# Designing a minibinder against a cyclic nucleotide-binding domain

The target is a cyclic nucleotide-binding domain protein from Nitrospirota.

Target sequence: MRRIVVKQSYKDGQTILKEGSFGEGTYLILEGKVRIIKTIQGELVEIAHLEKGDYFGEMSFLDRQPRSASAVAEGNVVLGIIDKDFLEEEISKTSEEFRLLLYTLVERLRQTTSALVTLRAENHILKK

Starting binder, 87 residues: SPEEEVRRFDEYLQDLKEAHRDFLSAVKRYAENGEGFEEALRARIRLSMKILEAALSGEFKEIFRRLFRAGNKEALEIFREFLESPY

Predicted complex (target, then binder):
């Protein structure tokens, strides 16, 4: 992915994305680490650690849903942002058949992701 | 050539299918033993990025367009099978 539009820096503990918000793009970690934190039964639970080379926030564009978790900087973080308006423009230039392919892929991803999140929530409850 | 384009088309779809199978496998392992959530999450991230890369690939979009505009039978069958595949 080579369409980085903007670089942004974050300090330790800064919120990059907030659970429930809509993002403006997809983020690539250029330096540092990012914690993915989700509210489960009123508790903040760290569900993942991301590092240099990882992407996050990508599904906000593809599935048009609010962020399912927060992203918080761990140490100094530098991000590259891939603009969602650019992504939308590129997809609008494609055929109906190509868009059917993309819809199918996103729906399959969403279904398996829903299963994963359900399992995570169940495991969190059982381990309390 | 048309044969080369069909091979590339199939390669794109197989790469996506493999990434999804990896994600499903990781979710299944997490379900079975309660460990490996981060592995499953990384598999999801890899799949979502491959979907994004495909959406932005000029080569893939053009091959897709040419094969379907021509009514290429092999490409249509590969696509139909892909759309009808379970996870």
């Amino acid at each position: 992915m080579r369409r980085i539009v903007v670089k942004q820096s974050y300090k330790d503990g800064q919120t990059i994305l907030k659970e429930g918000s809509f993002g403006e793009g997809t983020y690539l970690i250029l330096e540092g680490k990012v914690r993915i934190i989700k509210t489960i039964q009123g508790e903040l639970v760290e569900i993942a650690h991301l590092e240099k080379g990882d992407y996050f926030g990508e599904m906000s564009f593809l599935d048009r849903q609010p962020r399912s978790a927060s992203a918080v900087a761990e140490g100094n973080v530098v991000l590259g942002i891939i603009d969602k308006d650019f992504l939308e423009e590129e997809i609008s230039k494609t055929s109906e058949e190509f868009r059917l392919l993309l819809y199918t892929l996103v729906e399959r991803l969403r279904q398996t992701t829903s299963a994963l999140v359900t399992l995570r929530a169940e495991n969190h409850i059982l381990k309390k | 050539s048309p044969e080369e384009e069909v091979r590339r088309f199939d390669e794109y779809l197989q790469d996506l299918k493999e990434a999804h199978r990896d994600f499903l496998s990781a979710v299944k392992r997490y379900a079975e033993n309660g460990e490996g959530f981060e592995e499953a999450l990384r598999a999801r991230i890899r799949l979502s990025m491959k979907i994004l890369e495909a959406a932005l690939s000029g080569e893939f979009k053009e091959i897709f367009r040419r094969l379907f505009r021509a009514g290429n039978k092999e490409a249509l069958e590969i696509f139909r099978e892909f759309l009808e595949s379970p996870y």

The four-helix binder lies along a target helix bearing Phe98, Leu101, Leu105, Leu109 and Leu116, interspersed with polar residues such as Arg108 and Thr112. Its second helix also reaches the target's strands around Ile47 and Tyr55, and the loop residue Glu58.

All structures and binding effects here are computed, and none has been tested by experiment. Each candidate is built on the best design so far and compared with it. Binder residues are spelled out (valine 27), while target residues take three-letter names (Leu116).

## Valine 27 to leucine, glutamate 38 to isoleucine, alanine 54 to arginine

Computed binding goes down sharply. Valine 27 originally rests on Leu116, while the other two positions only graze Ile47 and Phe98. The candidate cannot be placed reliably on the target, so there are no new contacts to explain the loss.

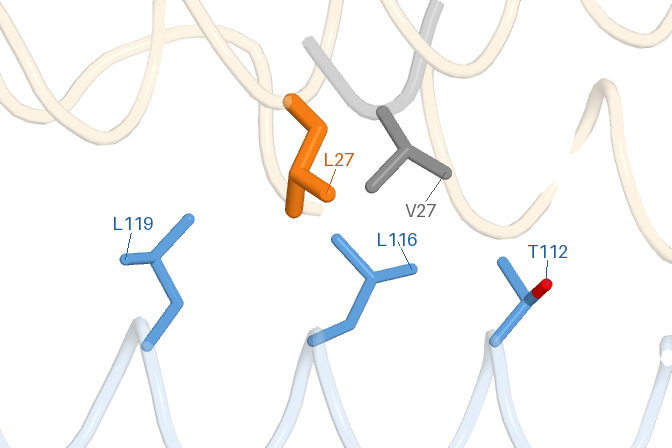
Valine 27 to leucine near Thr112, Leu116 and Leu119, with the old side chain gray, the new one orange and the target blue. Throughout, dashed lines are the polar contacts of just the one model drawn; the discussion ignores those that don't recur across predictions.

## Leucine 16 to tyrosine, phenylalanine 37 to methionine

Computed binding goes down. Tyrosine 16 keeps the contact with Leu105 and adds a hydrogen bond to its backbone. Methionine 37 retains Leu116 and Arg120 but loses Ile47, suggesting that a ring spans helix and strand better.

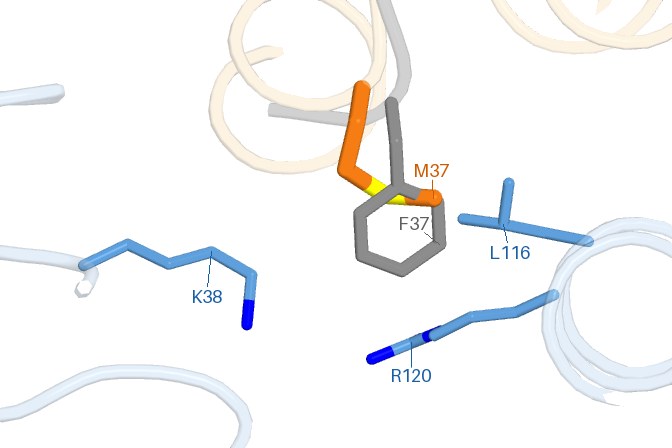
Phenylalanine 37 to methionine near Lys38, Leu116 and Arg120, with the old binder overlaid on the new pose.

## Valine 27 to isoleucine, arginine 42 to lysine, methionine 49 to tryptophan

Computed binding holds about level. Isoleucine 27 touches Thr112 as well as Leu116, and tryptophan takes over methionine's contact with Tyr55. Lysine 42 loses arginine's salt bridge to Asp54 and hydrogen bond to the His49 backbone, so these appear dispensable or compensated.

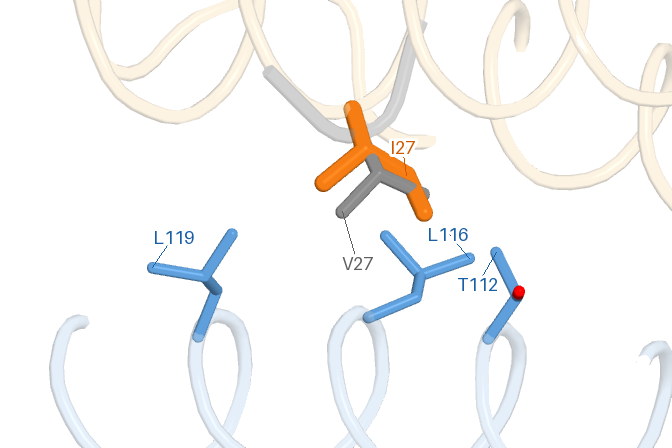
Valine 27 to isoleucine beside Thr112, Leu116 and Leu119.

## Tyrosine 30 to lysine, leucine 83 to arginine, glutamate 84 to arginine

Computed binding goes down steeply, and the binder sits differently. Lysine 30 gives up tyrosine's packing against Leu116, Leu119 and Arg120 and its hydrogen bond to Asn123. Arginine 83 trades Leu100 for Leu101, and arginine 84 finds no lasting partner. Added positive charge near Arg108 may compound the loss of the ring.

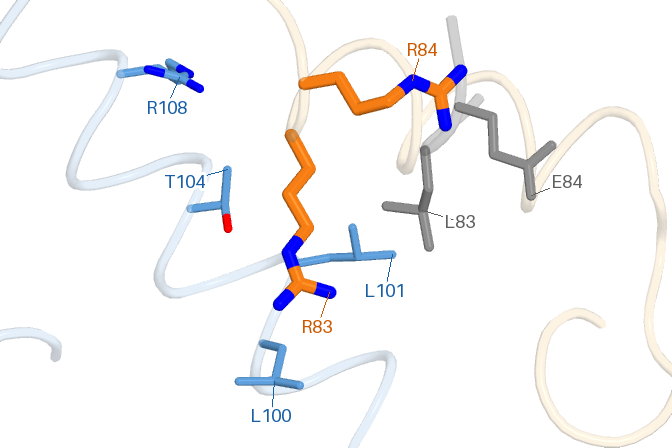
Leucine 83 and glutamate 84 to arginine near Leu100, Leu101, Thr104 and Arg108, with the old binder overlaid on the new pose.

## Glutamate 38 to phenylalanine, alanine 40 to serine, glutamate 53 to glutamine

Computed binding goes far down, and no dependable arrangement of the complex emerges. Of the replaced residues, only alanine 40 lies firmly against the target, at Leu116. A hydroxyl may suit that nonpolar spot poorly, though the cause is unresolved.

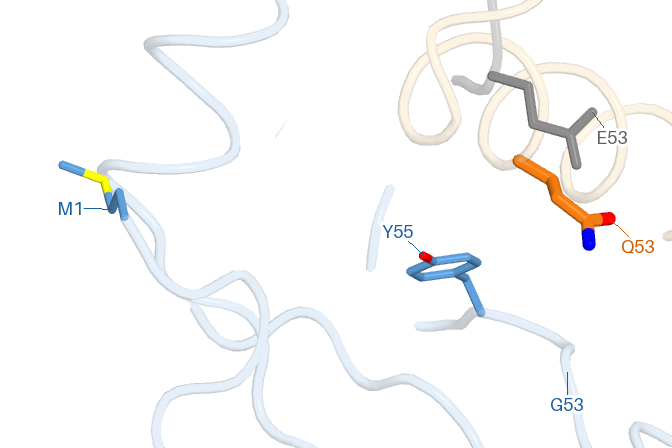
Glutamate 53 to glutamine near Met1, Gly53 and Tyr55.

## Histidine 20 to glutamine, phenylalanine 37 to tyrosine, leucine 52 to tyrosine

Computed binding goes up, and all three substitutions carry forward. Glutamine 20 hydrogen-bonds to Arg108 instead of Thr112 and touches Leu105. Tyrosine 37 preserves the ring's packing and adds a hydrogen bond to the Ile47 backbone. Tyrosine 52 reaches beyond Leu87 to Tyr55 and Ile82. Any of these could contribute.

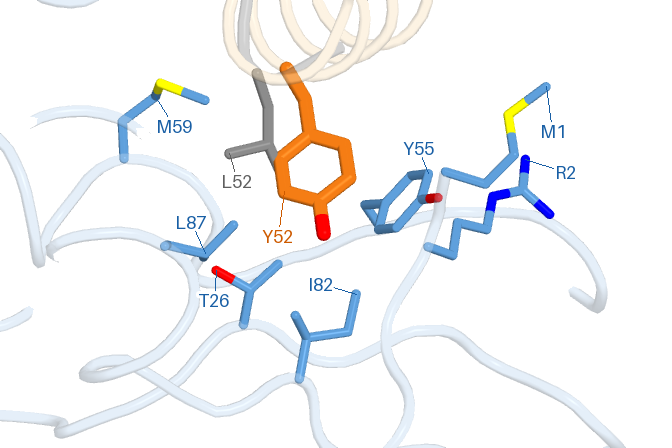
Leucine 52 to tyrosine among target residues including Tyr55, Ile82 and Leu87.

## Serine 48 to alanine, glycine 58 to glutamate, tyrosine 87 to tryptophan

Computed binding barely moves, and the candidate is set aside. Alanine 48 still touches Glu58 but cannot hydrogen-bond to it, and glutamate 58 brings a like charge near Glu90. Tryptophan 87 reproduces tyrosine's contacts with Arg108 and Thr112.

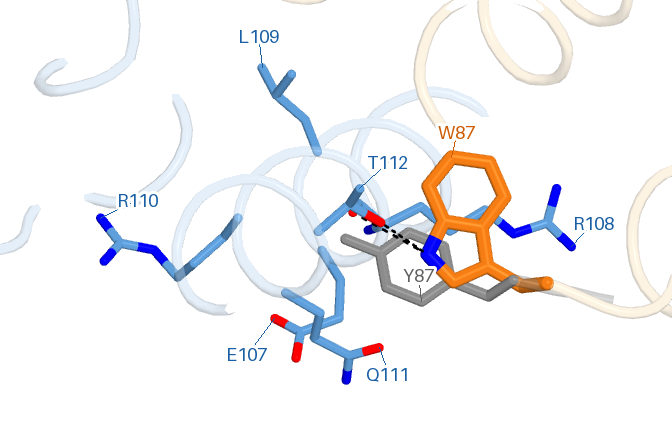
Tyrosine 87 to tryptophan beside the target stretch from Glu107 to Thr112.

## Tyrosine 37 to valine, alanine 40 to phenylalanine, phenylalanine 64 to tryptophan

Computed binding goes down heavily. Valine 37 loses Ile47, Leu116 and Arg120, touching Ile40 instead. Phenylalanine 40 stays on Leu116 but may crowd it, since nearby tyrosine 30 loses Leu119 and Asn123. Tryptophan 64 keeps the old packing and adds a hydrogen bond to Ser95.

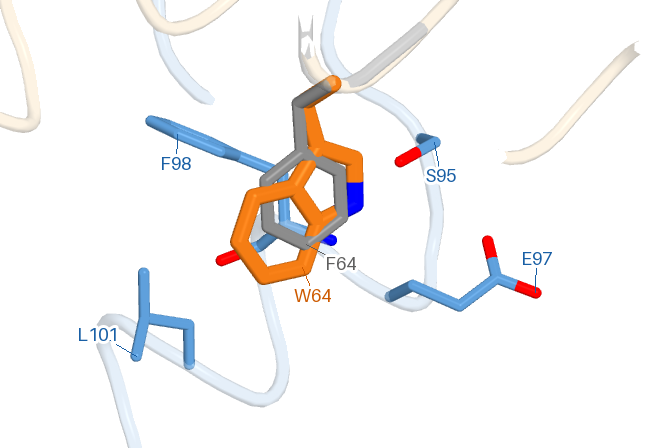
Phenylalanine 64 to tryptophan near Ser95, Glu97, Phe98 and Leu101, with the old binder overlaid on the new pose.

## Arginine 42 to lysine, isoleucine 45 to lysine, alanine 55 to isoleucine

Computed binding is essentially unchanged, so none is kept. Position 42 again loses its partners, while lysine 45 turns a glancing contact into salt bridges with Glu51 and Asp54. Isoleucine 55 adds Ile91 to its contact with Leu102. However, arginine 44 and serine 48 both release Glu58, so gains and losses may cancel.

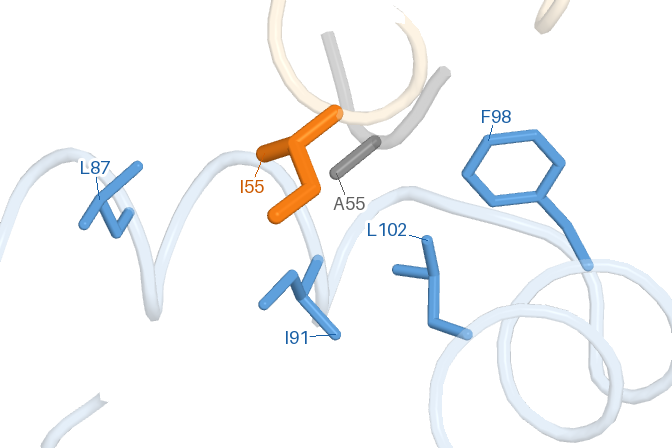
Alanine 55 to isoleucine among Leu87, Ile91, Phe98 and Leu102.

## Tyrosine 30 to tryptophan, glutamate 53 to leucine, phenylalanine 79 to tryptophan

Here computed binding goes down. Tryptophan 30 covers the same patch but lacks the hydrogen bond to Asn123. Tryptophan 79 bonds to the Glu97 backbone while losing Leu101, and position 53 remains unengaged. The larger rings may disturb the fit, as tyrosine 37 also loses its hydrogen bond.

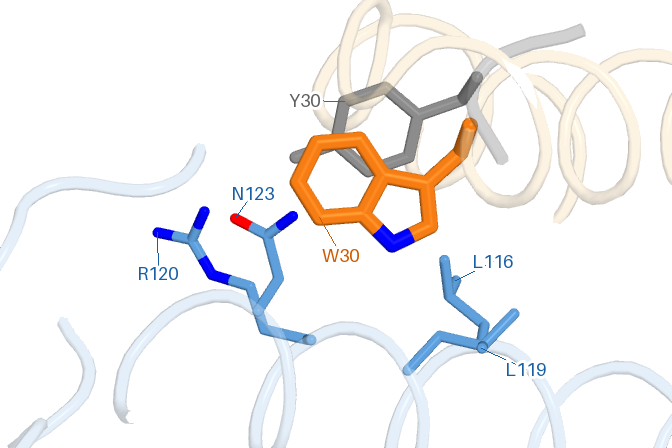
Tyrosine 30 to tryptophan against Leu116, Leu119, Arg120 and Asn123.

## Leucine 24 to lysine, isoleucine 45 to glutamine, lysine 61 to arginine

Computed binding goes up, making this the best design so far. Position 24 only brushes Thr112 in either form. Glutamine 45 gains a hydrogen bond to the Tyr55 backbone. Arginine 61 keeps lysine's salt bridge to Glu90 and packing on Thr94 and Phe98, and also bonds to the Glu90 backbone. The two new bonds plausibly share the credit.

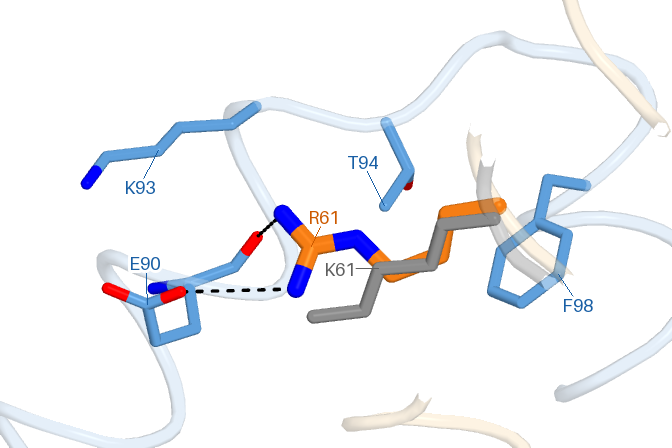
Lysine 61 to arginine near Glu90, Lys93, Thr94 and Phe98.

## Glutamine 45 to tyrosine, leucine 47 to phenylalanine, arginine 61 to asparagine

With these substitutions, computed binding goes down. Tyrosine 45 exchanges the backbone hydrogen bond for packing on Ile36, Ala48 and Leu50, and phenylalanine 47 adds Leu105 to Leu109. Short, neutral asparagine 61 loses both links to Glu90. The extra packing apparently fails to replace the polar contacts.

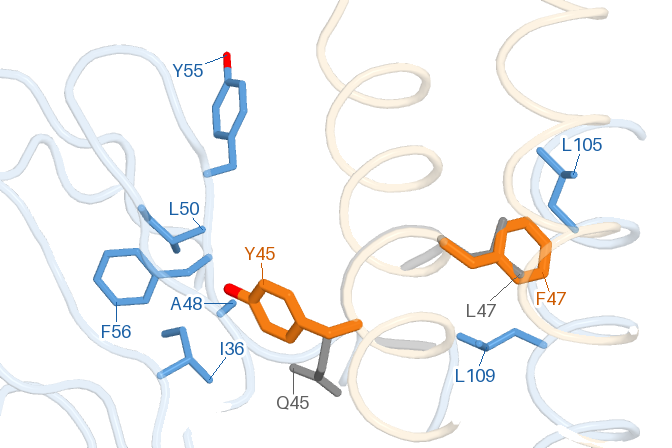
Glutamine 45 to tyrosine and leucine 47 to phenylalanine near Ile36, Leu50, Tyr55, Leu105 and Leu109, with the old binder overlaid on the new pose.

## Glutamine 20 to histidine, valine 27 to glutamine, phenylalanine 82 to leucine

Computed binding goes down by a wide margin. Histidine 20 loses Leu105 and Arg108, and polar glutamine 27 leaves Leu116. Leucine 82 keeps the backbone hydrogen bond to Arg108 but no longer covers Leu101 and Leu105. Together they probably loosen the grip along the target helix.

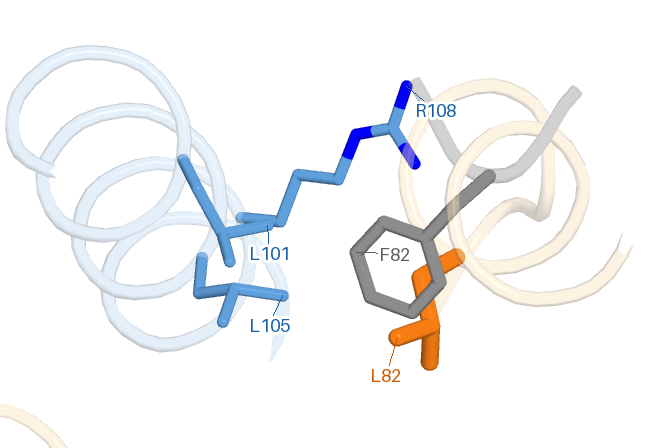
Phenylalanine 82 to leucine beside Leu101, Leu105 and Arg108.

## Valine 27 to threonine, alanine 54 to threonine, leucine 83 to methionine

This candidate's computed binding goes down. Both threonines keep their predecessors' contacts, and methionine 83 adds Leu101, so the local contacts explain little. A hydroxyl against Leu116 may be costly, and elsewhere glutamine 20 slips off Leu105.

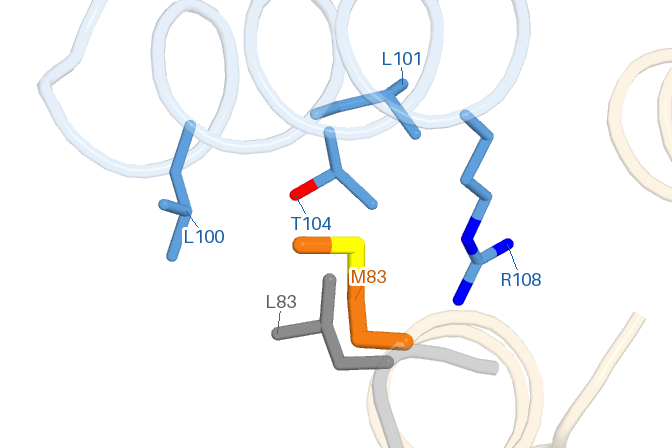
Leucine 83 to methionine near Leu100, Leu101, Thr104 and Arg108.

## Leucine 41 to valine, tyrosine 52 to methionine

Computed binding goes up, and both substitutions are kept. Valine 41 withdraws from close contact with Ala48. Methionine 52 exchanges Phe61, Ile82 and Leu87 for Thr26, Tyr55 and Glu58. The smaller side chains may let the second helix settle, since glutamine 45 now lies against Leu50 and Asp54.

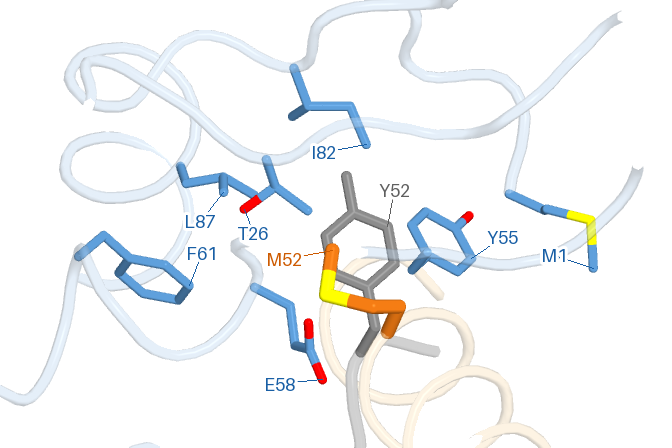
Tyrosine 52 to methionine among target residues including Thr26, Tyr55, Glu58, Phe61, Ile82 and Leu87.

## Phenylalanine 23 to proline, tyrosine 30 to histidine, leucine 83 to methionine

Computed binding goes down drastically, leaving the binder's placement uncertain. Phenylalanine 23 previously covers Leu109, Thr112 and Thr113, and proline probably both removes that cover and distorts the first helix. The changes at tyrosine 30, which holds Asn123, and leucine 83, which meets Leu100, may also contribute.

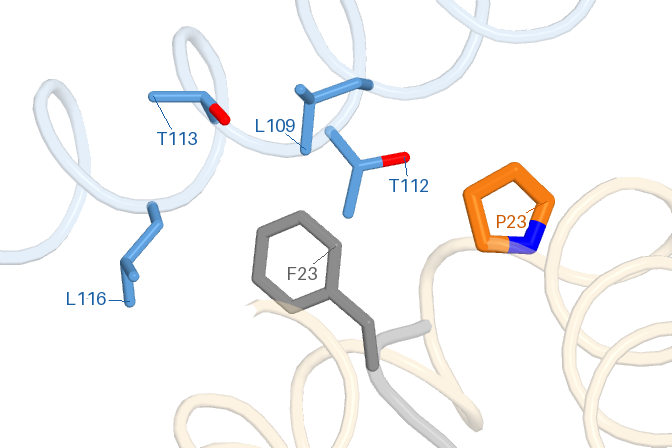
Phenylalanine 23 to proline near Leu109, Thr112, Thr113 and Leu116, with the candidate overlaid on the earlier pose.

## Serine 48 to proline, isoleucine 51 to glycine, tyrosine 87 to glutamine

Computed binding goes down markedly. Proline 48 loses the hydrogen bond to Glu58, and glycine 51 abandons Leu105 and Leu109, while glutamine 87 still touches Arg108. Alanine at 48 is tolerated earlier, so helix disruption and lost nonpolar packing are likelier causes than the missing bond.

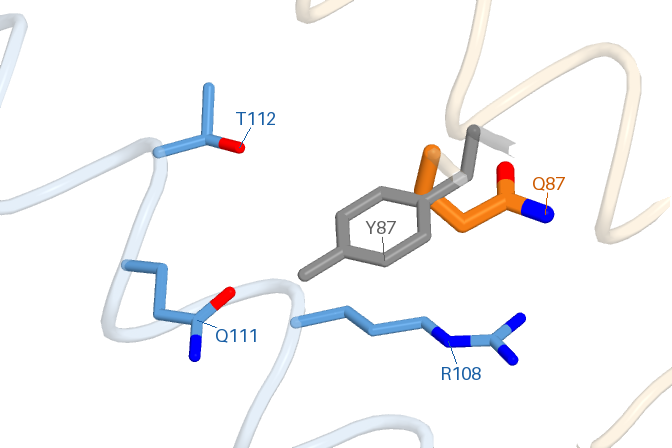
Tyrosine 87 to glutamine near Arg108, Gln111 and Thr112.

## Isoleucine 51 to leucine, leucine 56 to glutamine

Computed binding stays about the same, and neither is adopted. Leucine 51 keeps Leu105 and swaps Leu109 for Val106, preserving a nonpolar fit. Glutamine 56 retains Arg3 but loses Leu87, with little apparent net cost.

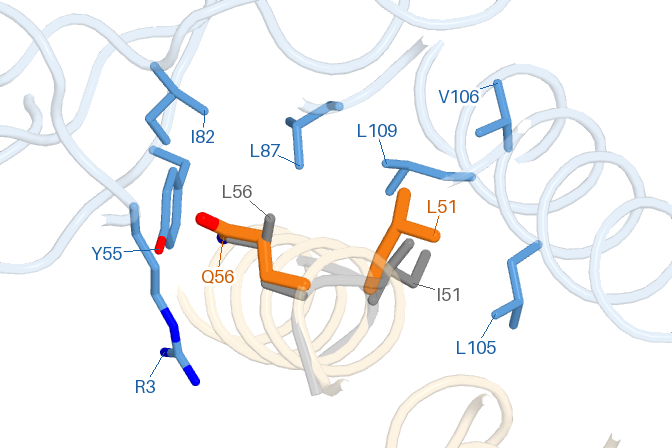
Isoleucine 51 to leucine and leucine 56 to glutamine near Arg3, Leu87, Leu105, Val106 and Leu109.

## The resulting design

The best design overall carries glutamine 20, lysine 24, tyrosine 37, valine 41, glutamine 45, methionine 52 and arginine 61. Its computed binding is far above the starting design's, and its interface is modelled with confidence.

Final sequence: SPEEEVRRFDEYLQDLKEAQRDFKSAVKRYAENGEGYEEAVRARQRLSMKIMEAALSGEFREIFRRLFRAGNKEALEIFREFLESPY

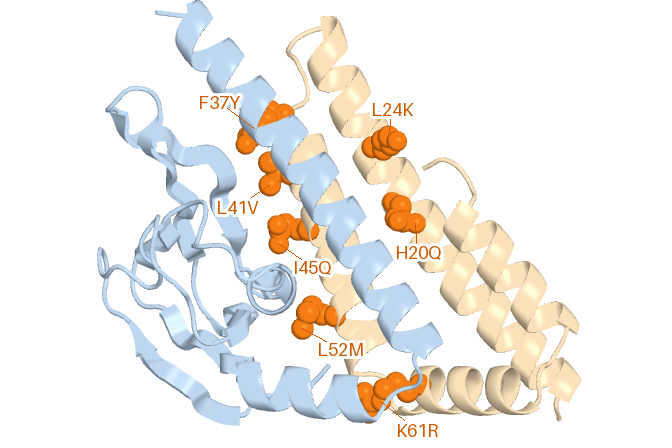
The final complex, with the target pale blue, the binder pale orange and side chains that differ from the start as orange spheres.

## What this target asks of a binder

Because substitutions come in groups, preferences at single positions remain inferences. The predictions favor continuous nonpolar cover of the target helix: phenylalanines 23, 60, 64, 79 and 82, isoleucine or leucine at 51, and valine or isoleucine at 27. Around Leu116, they favor a small alanine at 40 and tyrosines at 30 and 37, which combine packing with hydrogen bonds.

Polar side chains are favored where they reach a partner: glutamine 20 at Arg108, arginine 44 at Glu58, glutamine 45 at the Tyr55 backbone and arginine 61 at Glu90. Near the strands, valine 41 with methionine 52 is the preferred pairing.

The predictions argue against proline or glycine within the contacting helices, polar residues at 27 or 40, and giving up the tyrosine at 30 or the rings at 37 and 82.